Shaping a nanobody against a DUF3783 protein

A phenylalanine on one of the target's helices was the landmark of this site, with a glutamate about a turn away and a strand and several loops nearby. The target was a DUF3783 domain-containing protein from Anaerosporobacter, possibly a single domain of it, and the binder was a nanobody. However plausible they seem, all the structures and binding effects described here were computed, and none was measured.

Target sequence: MEKILLFQSKEATNIRKIATPMHIKVVEVEVSQFKQTLGKLAGYDKEEEDIVYEGEAPEGSLMVFCDFTESHFNTMLQKMRAAKIPMTYKAVMTAVNRTWDVFHMYEEMEMERKAYENRK

Starting nanobody: QVQLQESGGGLVQAGGSLRLSCAASGIALNSALAAWYRQTPGKQRERIAIINFNGSIDYVDSVKGRFTISRDDAKNTMYLQMNSLIPEDTAVYYCNLKRLFLGELEDFWGRGTQVTVSS

The two are predicted to dock like this:
């Protein structure tokens, strides 16, 4: 099932306006859940214990696309651009990052940005 | 830098089979949308097979049941098995990868490989 994991964004209502007609679920993740893996947050992996995180949130908003077809992925990106919906980081769930917690995902996104900047 | 190299094209008689390969470097296939396109002279490039992010596979009707797309993550190589070939399959075949990078969709294309099906 196609899902969007949404982190630290004020745009959930606008994202649902695009996603719901395509039968895509939007899961808003609270900072207290940021020590859980992406796979557990998407409901793909078994939860054993609730780990509650009580510290500071990482900077920026994040959107993770889970199990998308190309058609819905292109439509989602196109409509978000047309509606000027801000999003600091966008990522696709993979077999590798499914096992990462949210902080690890944020670190990888920032590493990608810095690596691009250093090539300039 | 990302590089895609197709191989496996050539001349084949109708009813025959070919297996195309697309070797990728600089990008992991399992982190991108992976697709095969083909183009005949005078027509737009057509996507004929794709592996979606969720692993589901789509084909255009003209190749369903005859062509199979697959991926070998260990070799970072995508394949197109083409069976029961007909002259209408004659085209240049391109591999295509799309990835999300810095919030933007990037397209990468191979140089193409010619497939010619004789009657």
């Amino acid at each position: 099932m196609e899902k969007i994991l949404l982190f630290q964004s004020k745009e959930a209502t606008n994202i649902r306006k695009i996603a719901t007609p395509m039968h895509i679920k939007v899961v808003e993740v609270e900072v207290s859940q940021f020590k859980q893996t992406l796979g557990k947050l998407a409901g793909y992996d078994k939860e054993e214990e609730d780990i509650v995180y009580e510290g500071e949130a990482p900077e920026g908003s994040l959107m993770v696309f889970c199990d998308f077809t190309e058609s819905h992925f292109n439509t989602m990106l196109q409509k978000m651009r047309a509606a000027k919906i801000p999003m600091t980081y966008k990522a696709v769930m993979t077999a590798v990052n499914r096992t990462w917690d949210v902080f690890h995902m944020y670190e990888e996104m920032e590493m990608e940005r810095k690596a691009y900047e250093n090539r300039k | 830098q990302v590089q895609l190299q197709e191989s496996g094209g050539g001349l084949v008689q109708a009813g025959g089979s070919l297996r195309l390969s697309c070797a990728a470097s600089g990008i992991a296939l399992n982190s991108a949308l992976a697709a095969w396109y083909r183009q005949t002279p005078g027509k737009q490039r057509e996507r004929i097979a794709i592996i979606n992010f969720n692993g589901s596979i789509d084909y255009v009707d003209s190749v369903k049941g005859r062509f199979t797309i697959s991926r070998d993550d260990a070799k970072n190589t995508m394949y197109l098995q083409m069976n029961s070939l007909i002259p209408e399959d004659t085209a240049v075949y391109y591999c295509n990868l799309k990835r999300l990078f810095l919030g933007e969709l990037e397209d990468f294309w191979g140089r193409g490989t010619q497939v010619t099906v004789s009657s």

Numbering ran sequentially along each chain, without an antibody scheme. At the start, the binder's F53 in CDR2 and L100 and L105 in CDR3 all lay against that phenylalanine, target F73. The glutamate, target E70, formed salt bridges with binder R47 and K98. Each round edited the parent sequence, meaning the best design so far.

Round 1 tried L100->F in CDR3. By the model's reckoning, the variant was about as good a binder as the parent sequence. Leucine had touched target F65, F73 and the strand from K90 to V92, and phenylalanine kept all but F65. The ring apparently fitted without adding anything, and leucine stayed.

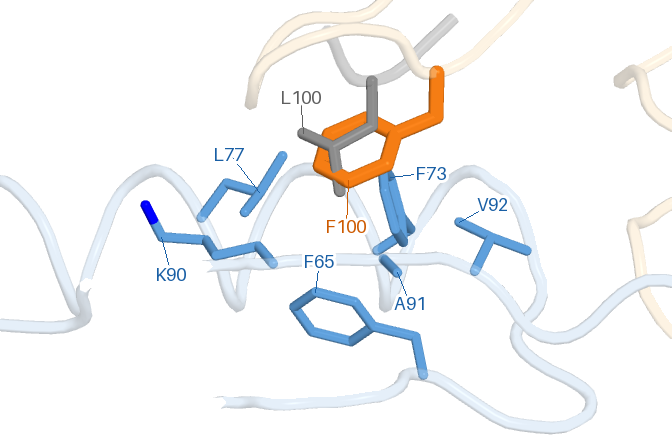
L100->F beside target F65, F73 and K90 to V92, with the old side chain gray, the new one orange and target residues blue. Here and below, any dashes link polar atoms that lie close in one sampled model; only those that persist from model to model count as bonds in the text.

Round 2 combined F53->Q in CDR2 with L102->T in CDR3. Incorporating them was predicted to reduce affinity. F53 had rested on target F68, F73 and V92, and L102 on the helix bearing target E112, R113 and Y116. The variant had no reliable pose and was dropped. Both replacements were smaller and more polar, so either could have cost hydrophobic contact.

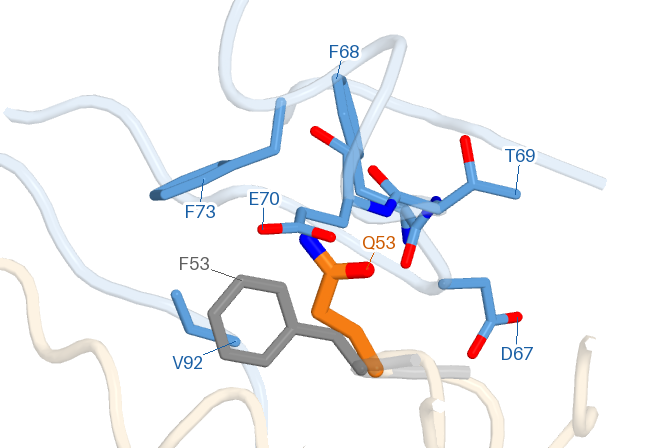
F53->Q near target F68, F73 and V92, with the variant laid onto the earlier pose.

Round 3 paired N52->R in CDR2 with L105->K in CDR3. The computed effect on binding was severely detrimental. N52 had hydrogen-bonded to the backbone of target E70, and L105 had leaned on target F73. The model could not place this variant confidently. Arginine may have been too long, or lysine's charge unwelcome beside the ring. Neither was kept.

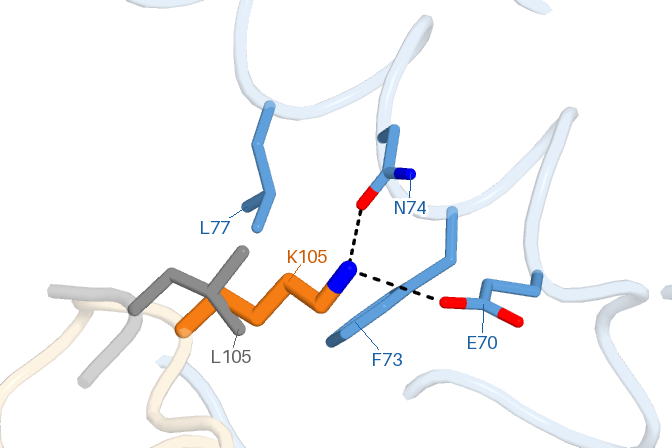
L105->K near target E70, F73, N74 and L77.

Round 4 tested F53->Y with L105->M. The takeaway was that predicted binding held about steady. Tyrosine retained target V92 but gave up F73 and the contacts with F68, including a backbone hydrogen bond. Methionine, hydrophobic like leucine, still met target F73. The parent sequence was unchanged.

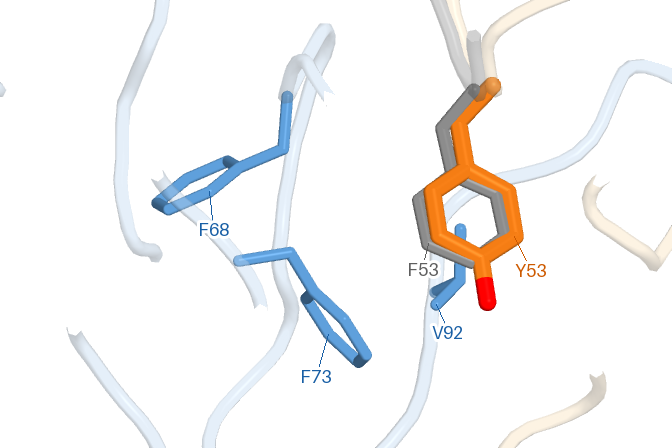
F53->Y beside target F68, F73 and V92.

Round 5 joined F53->Y to S56->N, both in CDR2. Carrying them, the binder was expected to attach much more firmly. Y53 lay against target F73 and V92, and its backbone hydrogen bond went to target A95 instead of F68. Binder N30 gained target V96, while binder L33 and I50 left target E70. S56 had only grazed target T69, and N56 found no lasting partner. The loop may have settled differently, but neither edit could be credited alone. Both entered the parent sequence.

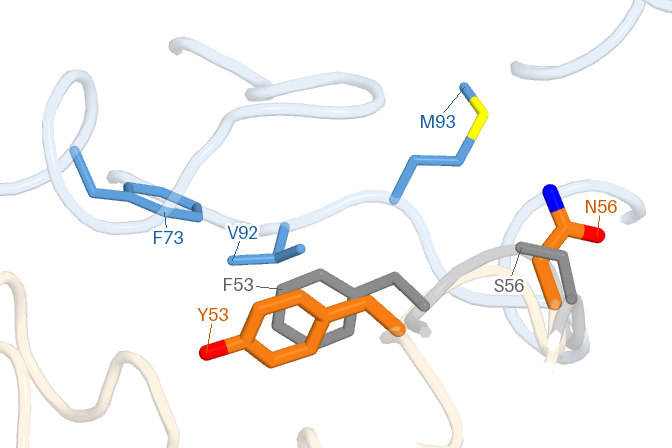
F53->Y and S56->N with target F73, V92 and M93, the old binder laid onto the new pose.

Round 6 made D58->N in CDR2 and K98->E in CDR3. In this variant, the modelled bond with the target was far weaker than in the parent sequence. D58 had no stable contact, whereas K98 had formed a salt bridge with target E70. No dependable pose emerged, and the pair was discarded. Repulsion between glutamates was the likely cause, though the charge reversal was not tested alone.

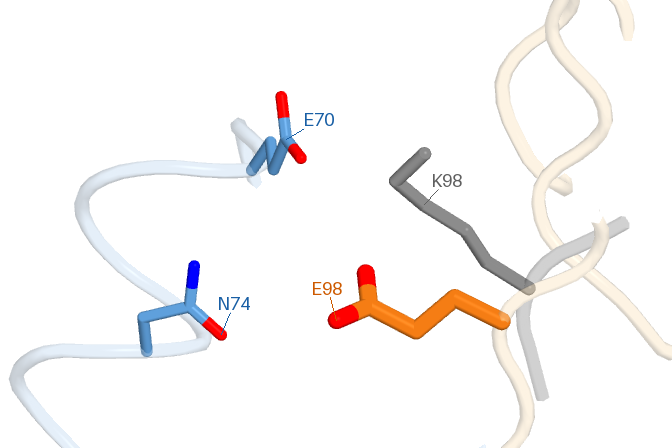
K98->E near target E70 and N74.

Round 7 combined N30->F in CDR1 with L105->R. The model rated this a far weaker binder than the parent sequence. N30 had touched target V96, and L105 had covered target F73 and L77. With no trustworthy pose, the cause stayed uncertain, but a charge on that hydrophobic patch again accompanied a large loss. Both edits were dropped.

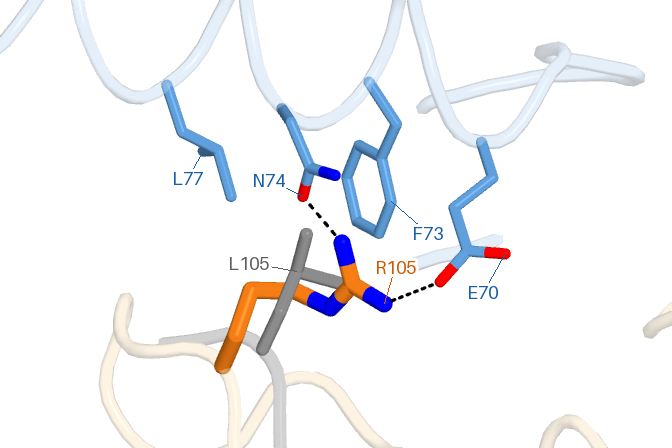
L105->R near target E70, F73, N74 and L77.

Round 8 tried A28->P in CDR1 with the reversion Y53->F. Incorporating them was predicted to reduce affinity sharply. Position 28 made no consistent contact before or after. F53 held target F73 and V92 but lacked the backbone bond to A95, and binder N30 and L105 lost target V96 and L77, respectively. Either proline's rigidity or the missing hydroxyl could have disturbed the loops, and neither edit was kept.

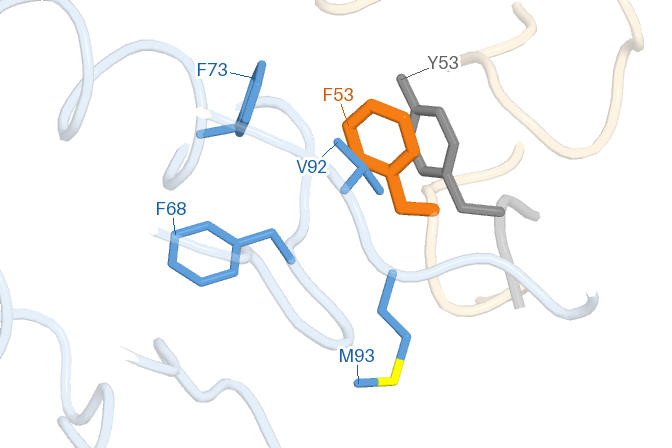
Y53->F beside target F68, F73, V92 and M93.

Round 9 made S31->N in CDR1. Its computed effect on binding was roughly neutral. Serine had brushed target T94, and asparagine hydrogen-bonded to it. Such a bond often just replaces one with water, which may explain the lack of gain. Serine remained.

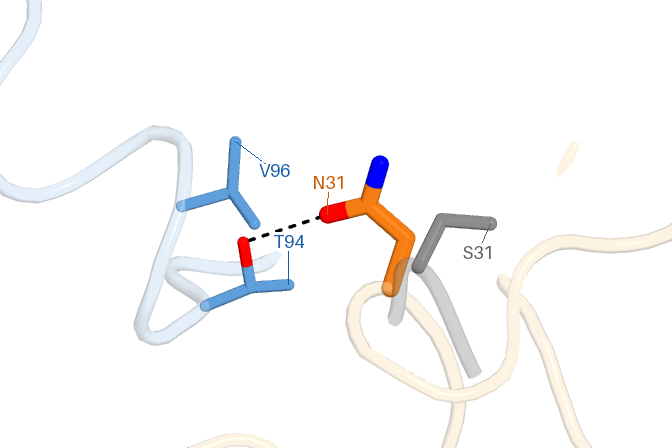
S31->N beside target T94 and V96.

Round 10 tested N54->L in CDR2. Here predicted binding improved. Asparagine had hydrogen-bonded to target D67, while leucine nestled among target Y44, D67, M93 and T94. Covering these loop residues with a nonpolar side chain seemed worth more than the lost bond. L54 joined the parent sequence.

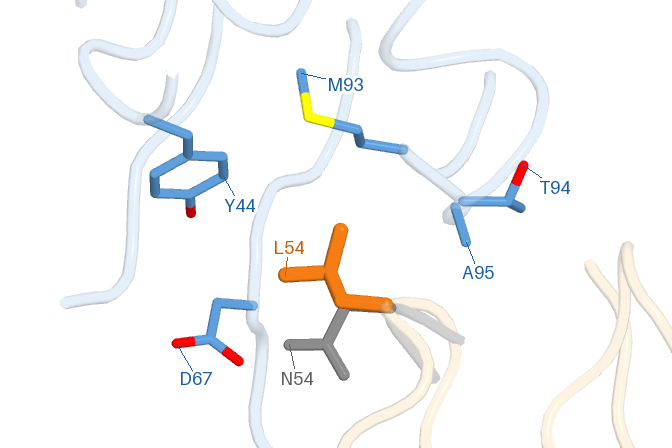
N54->L among target Y44, D67, M93, T94 and A95.

Round 11 tried L105->W. Carrying it, the binder was expected to attach far less firmly. Leucine had spanned target F73 and L77, but tryptophan kept F73 and exchanged L77 for E70. The broad ring probably fitted the patch poorly and may have crowded the glutamate. It was rejected.

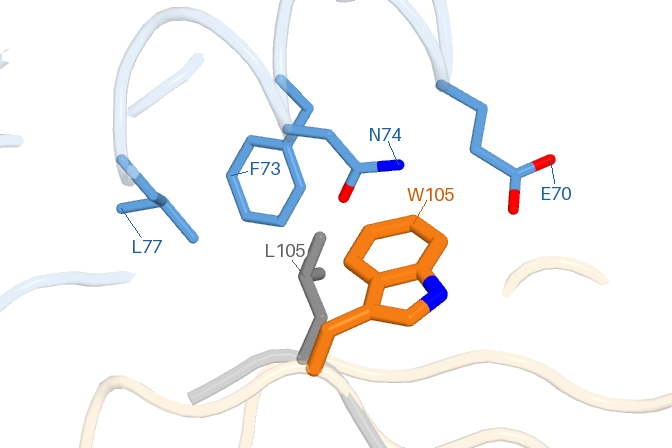
L105->W beside target E70, F73, N74 and L77.

Round 12 returned to L100->F. In this variant, the modelled bond with the target was weaker than in the parent sequence. The ring kept leucine's partners and added target L77 and V92. However, binder L105 lost target L77, and binder L102 lost its backbone hydrogen bond to target E112. An edit tolerated earlier now seemed to displace its neighbours, so leucine stayed.

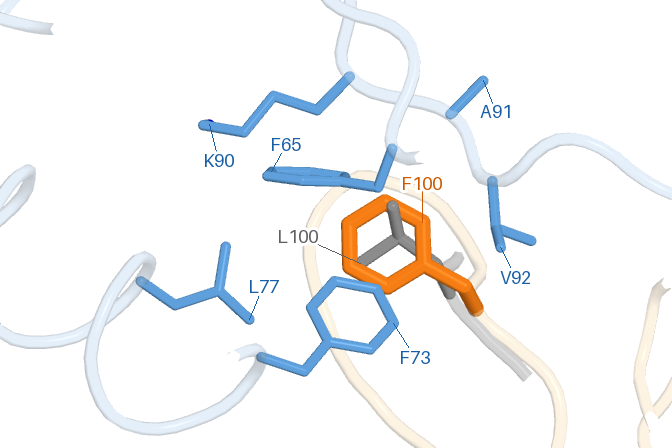
L100->F among target F65, F73, L77 and K90 to V92.

Round 13 paired N52->P with F101->P in CDR3. By the model's reckoning, this was a much weaker binder than the parent sequence. F101 had lain on target E112 and Y116, but proline scarcely reached E112. Position 52 made only glancing contacts either way. The pose shifted, and although binder N30 gained a backbone bond to target A95, binder Y53 lost its hold on both A95 and V92. The prolines plausibly reshaped the loops, and both were discarded.

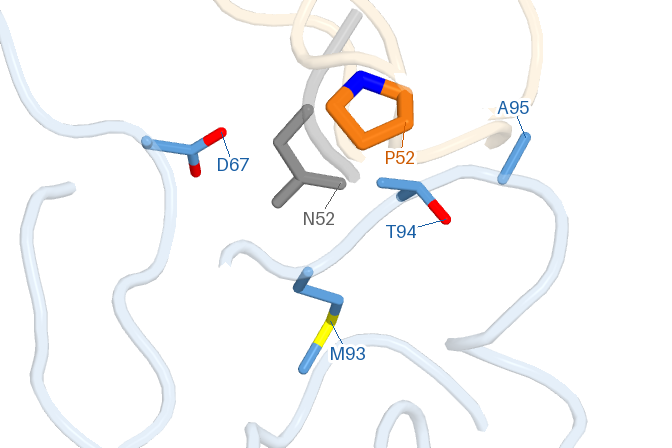
N52->P near target D67, M93, T94 and A95, with the old binder laid onto the new pose.

Round 14 combined L33->F in CDR1 with L105->M. Incorporating them was predicted to boost affinity. L33 had no persistent contact, whereas F33 reached target F68, T69, E70 and F73. M105 kept leucine's partners, target F73 and L77. Binder I50 regained target E70 and binder N52 bonded to the backbone of target F68, while contacts with target Y44, A95 and V96 lapsed. The new ring filling a gap was a plausible explanation, though it was not isolated. Both edits were carried forward.

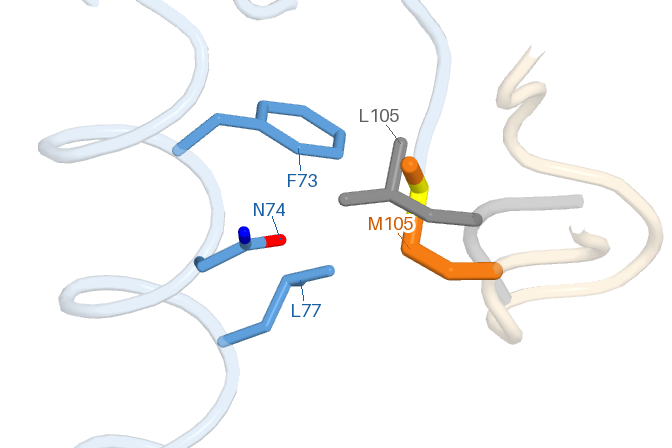
L105->M beside target F73, N74 and L77.

Round 15 made L100->I. The computed effect on binding was strongly detrimental. Isoleucine kept target F73, K90 and V92 but lost A91, while binder L102 regained its backbone bond to target E112. These small changes did not explain so large a loss, though branching close to the backbone may have suited the spot badly. Leucine was retained.

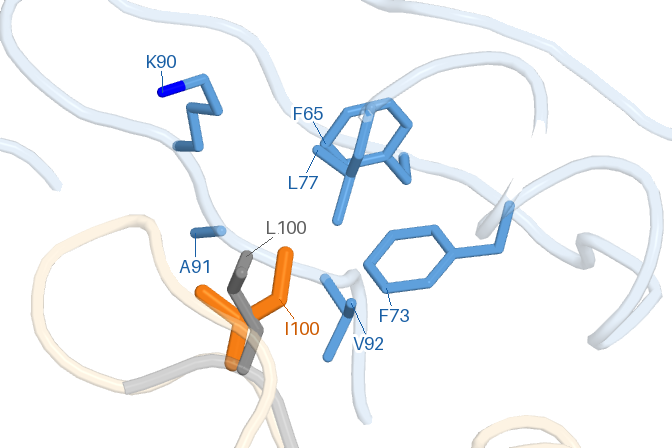
L100->I among target F65, F73, L77 and K90 to V92.

Round 16 tested I50->Y in CDR2 with Y53->F. The takeaway was that predicted binding deteriorated. F53 added target F73 and the A95 backbone bond to its V92 contact, so that bond did not require tyrosine. But Y50 lost isoleucine's contact with target E70, and binder F33 came away from target F68, T69 and E70. The bulkier Y50 may have pushed F33 aside. Neither edit was kept.

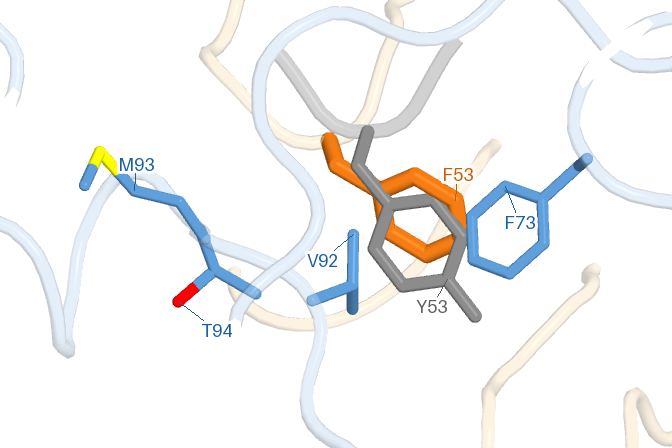
Y53->F beside target F73, V92, M93 and T94.

Round 17 paired F101->L with L102->R. Carrying them, the binder was expected to attach with about equal firmness. L101 kept target E112 but lost Y116. R102 kept both, lost target R113 and gained a backbone bond to E112. This helix appeared to tolerate some variety, and the parent sequence stood.

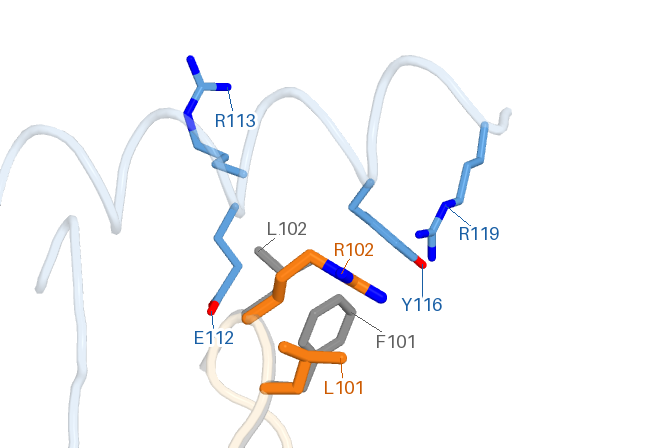
L102->R and F101->L beside target E112, R113, Y116 and R119.

Round 18 tried L54->M. In this variant, the modelled bond with the target was weaker than in the parent sequence. Methionine kept target D67, M93 and T94 and also reached Y44 and R98. The contacts did not account for the decline, though a more flexible side chain costs more to hold still. L54 remained.

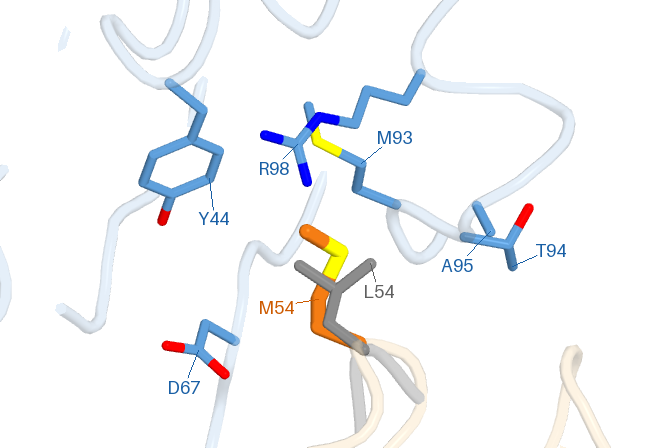
L54->M among target Y44, D67, M93, T94, A95 and R98.

The best design overall came from round 14 and carried L33->F, F53->Y, N54->L, S56->N and L105->M. It was predicted to bind far better than the start, with a confidently modelled interface.

Final nanobody: QVQLQESGGGLVQAGGSLRLSCAASGIALNSAFAAWYRQTPGKQRERIAIINYLGNIDYVDSVKGRFTISRDDAKNTMYLQMNSLIPEDTAVYYCNLKRLFLGEMEDFWGRGTQVTVSS

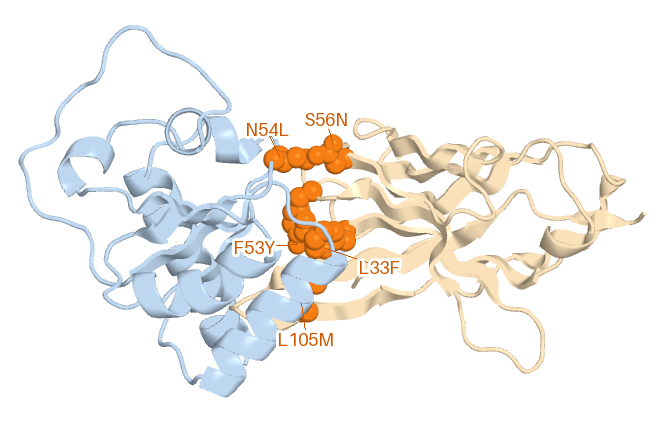
The whole final complex, with the target pale blue, the binder pale orange and side chains that differ from the start as orange spheres.

The predictions favored well-fitted hydrophobic cover around target F73, with phenylalanine at binder position 33, leucine specifically at 100, and methionine or leucine at 105. In CDR2 they favored tyrosine at 53 against target V92 and leucine at 54 against target M93 and T94, with binder N52 and N56 hydrogen-bonding to target D67. The best design kept binder R47, K98 and I50 at target E70, binder E104 opposite target R81, and binder F101 and L102 on the helix bearing target Y116.

The predictions disfavored tryptophan at binder position 105, isoleucine or phenylalanine at 100, and methionine at 54. On the less certain evidence of paired edits, they also argued against positive charge at 105, an acid at 98, tyrosine at 50 and prolines in the binding loops. Extra contacts alone did not reliably improve predicted binding.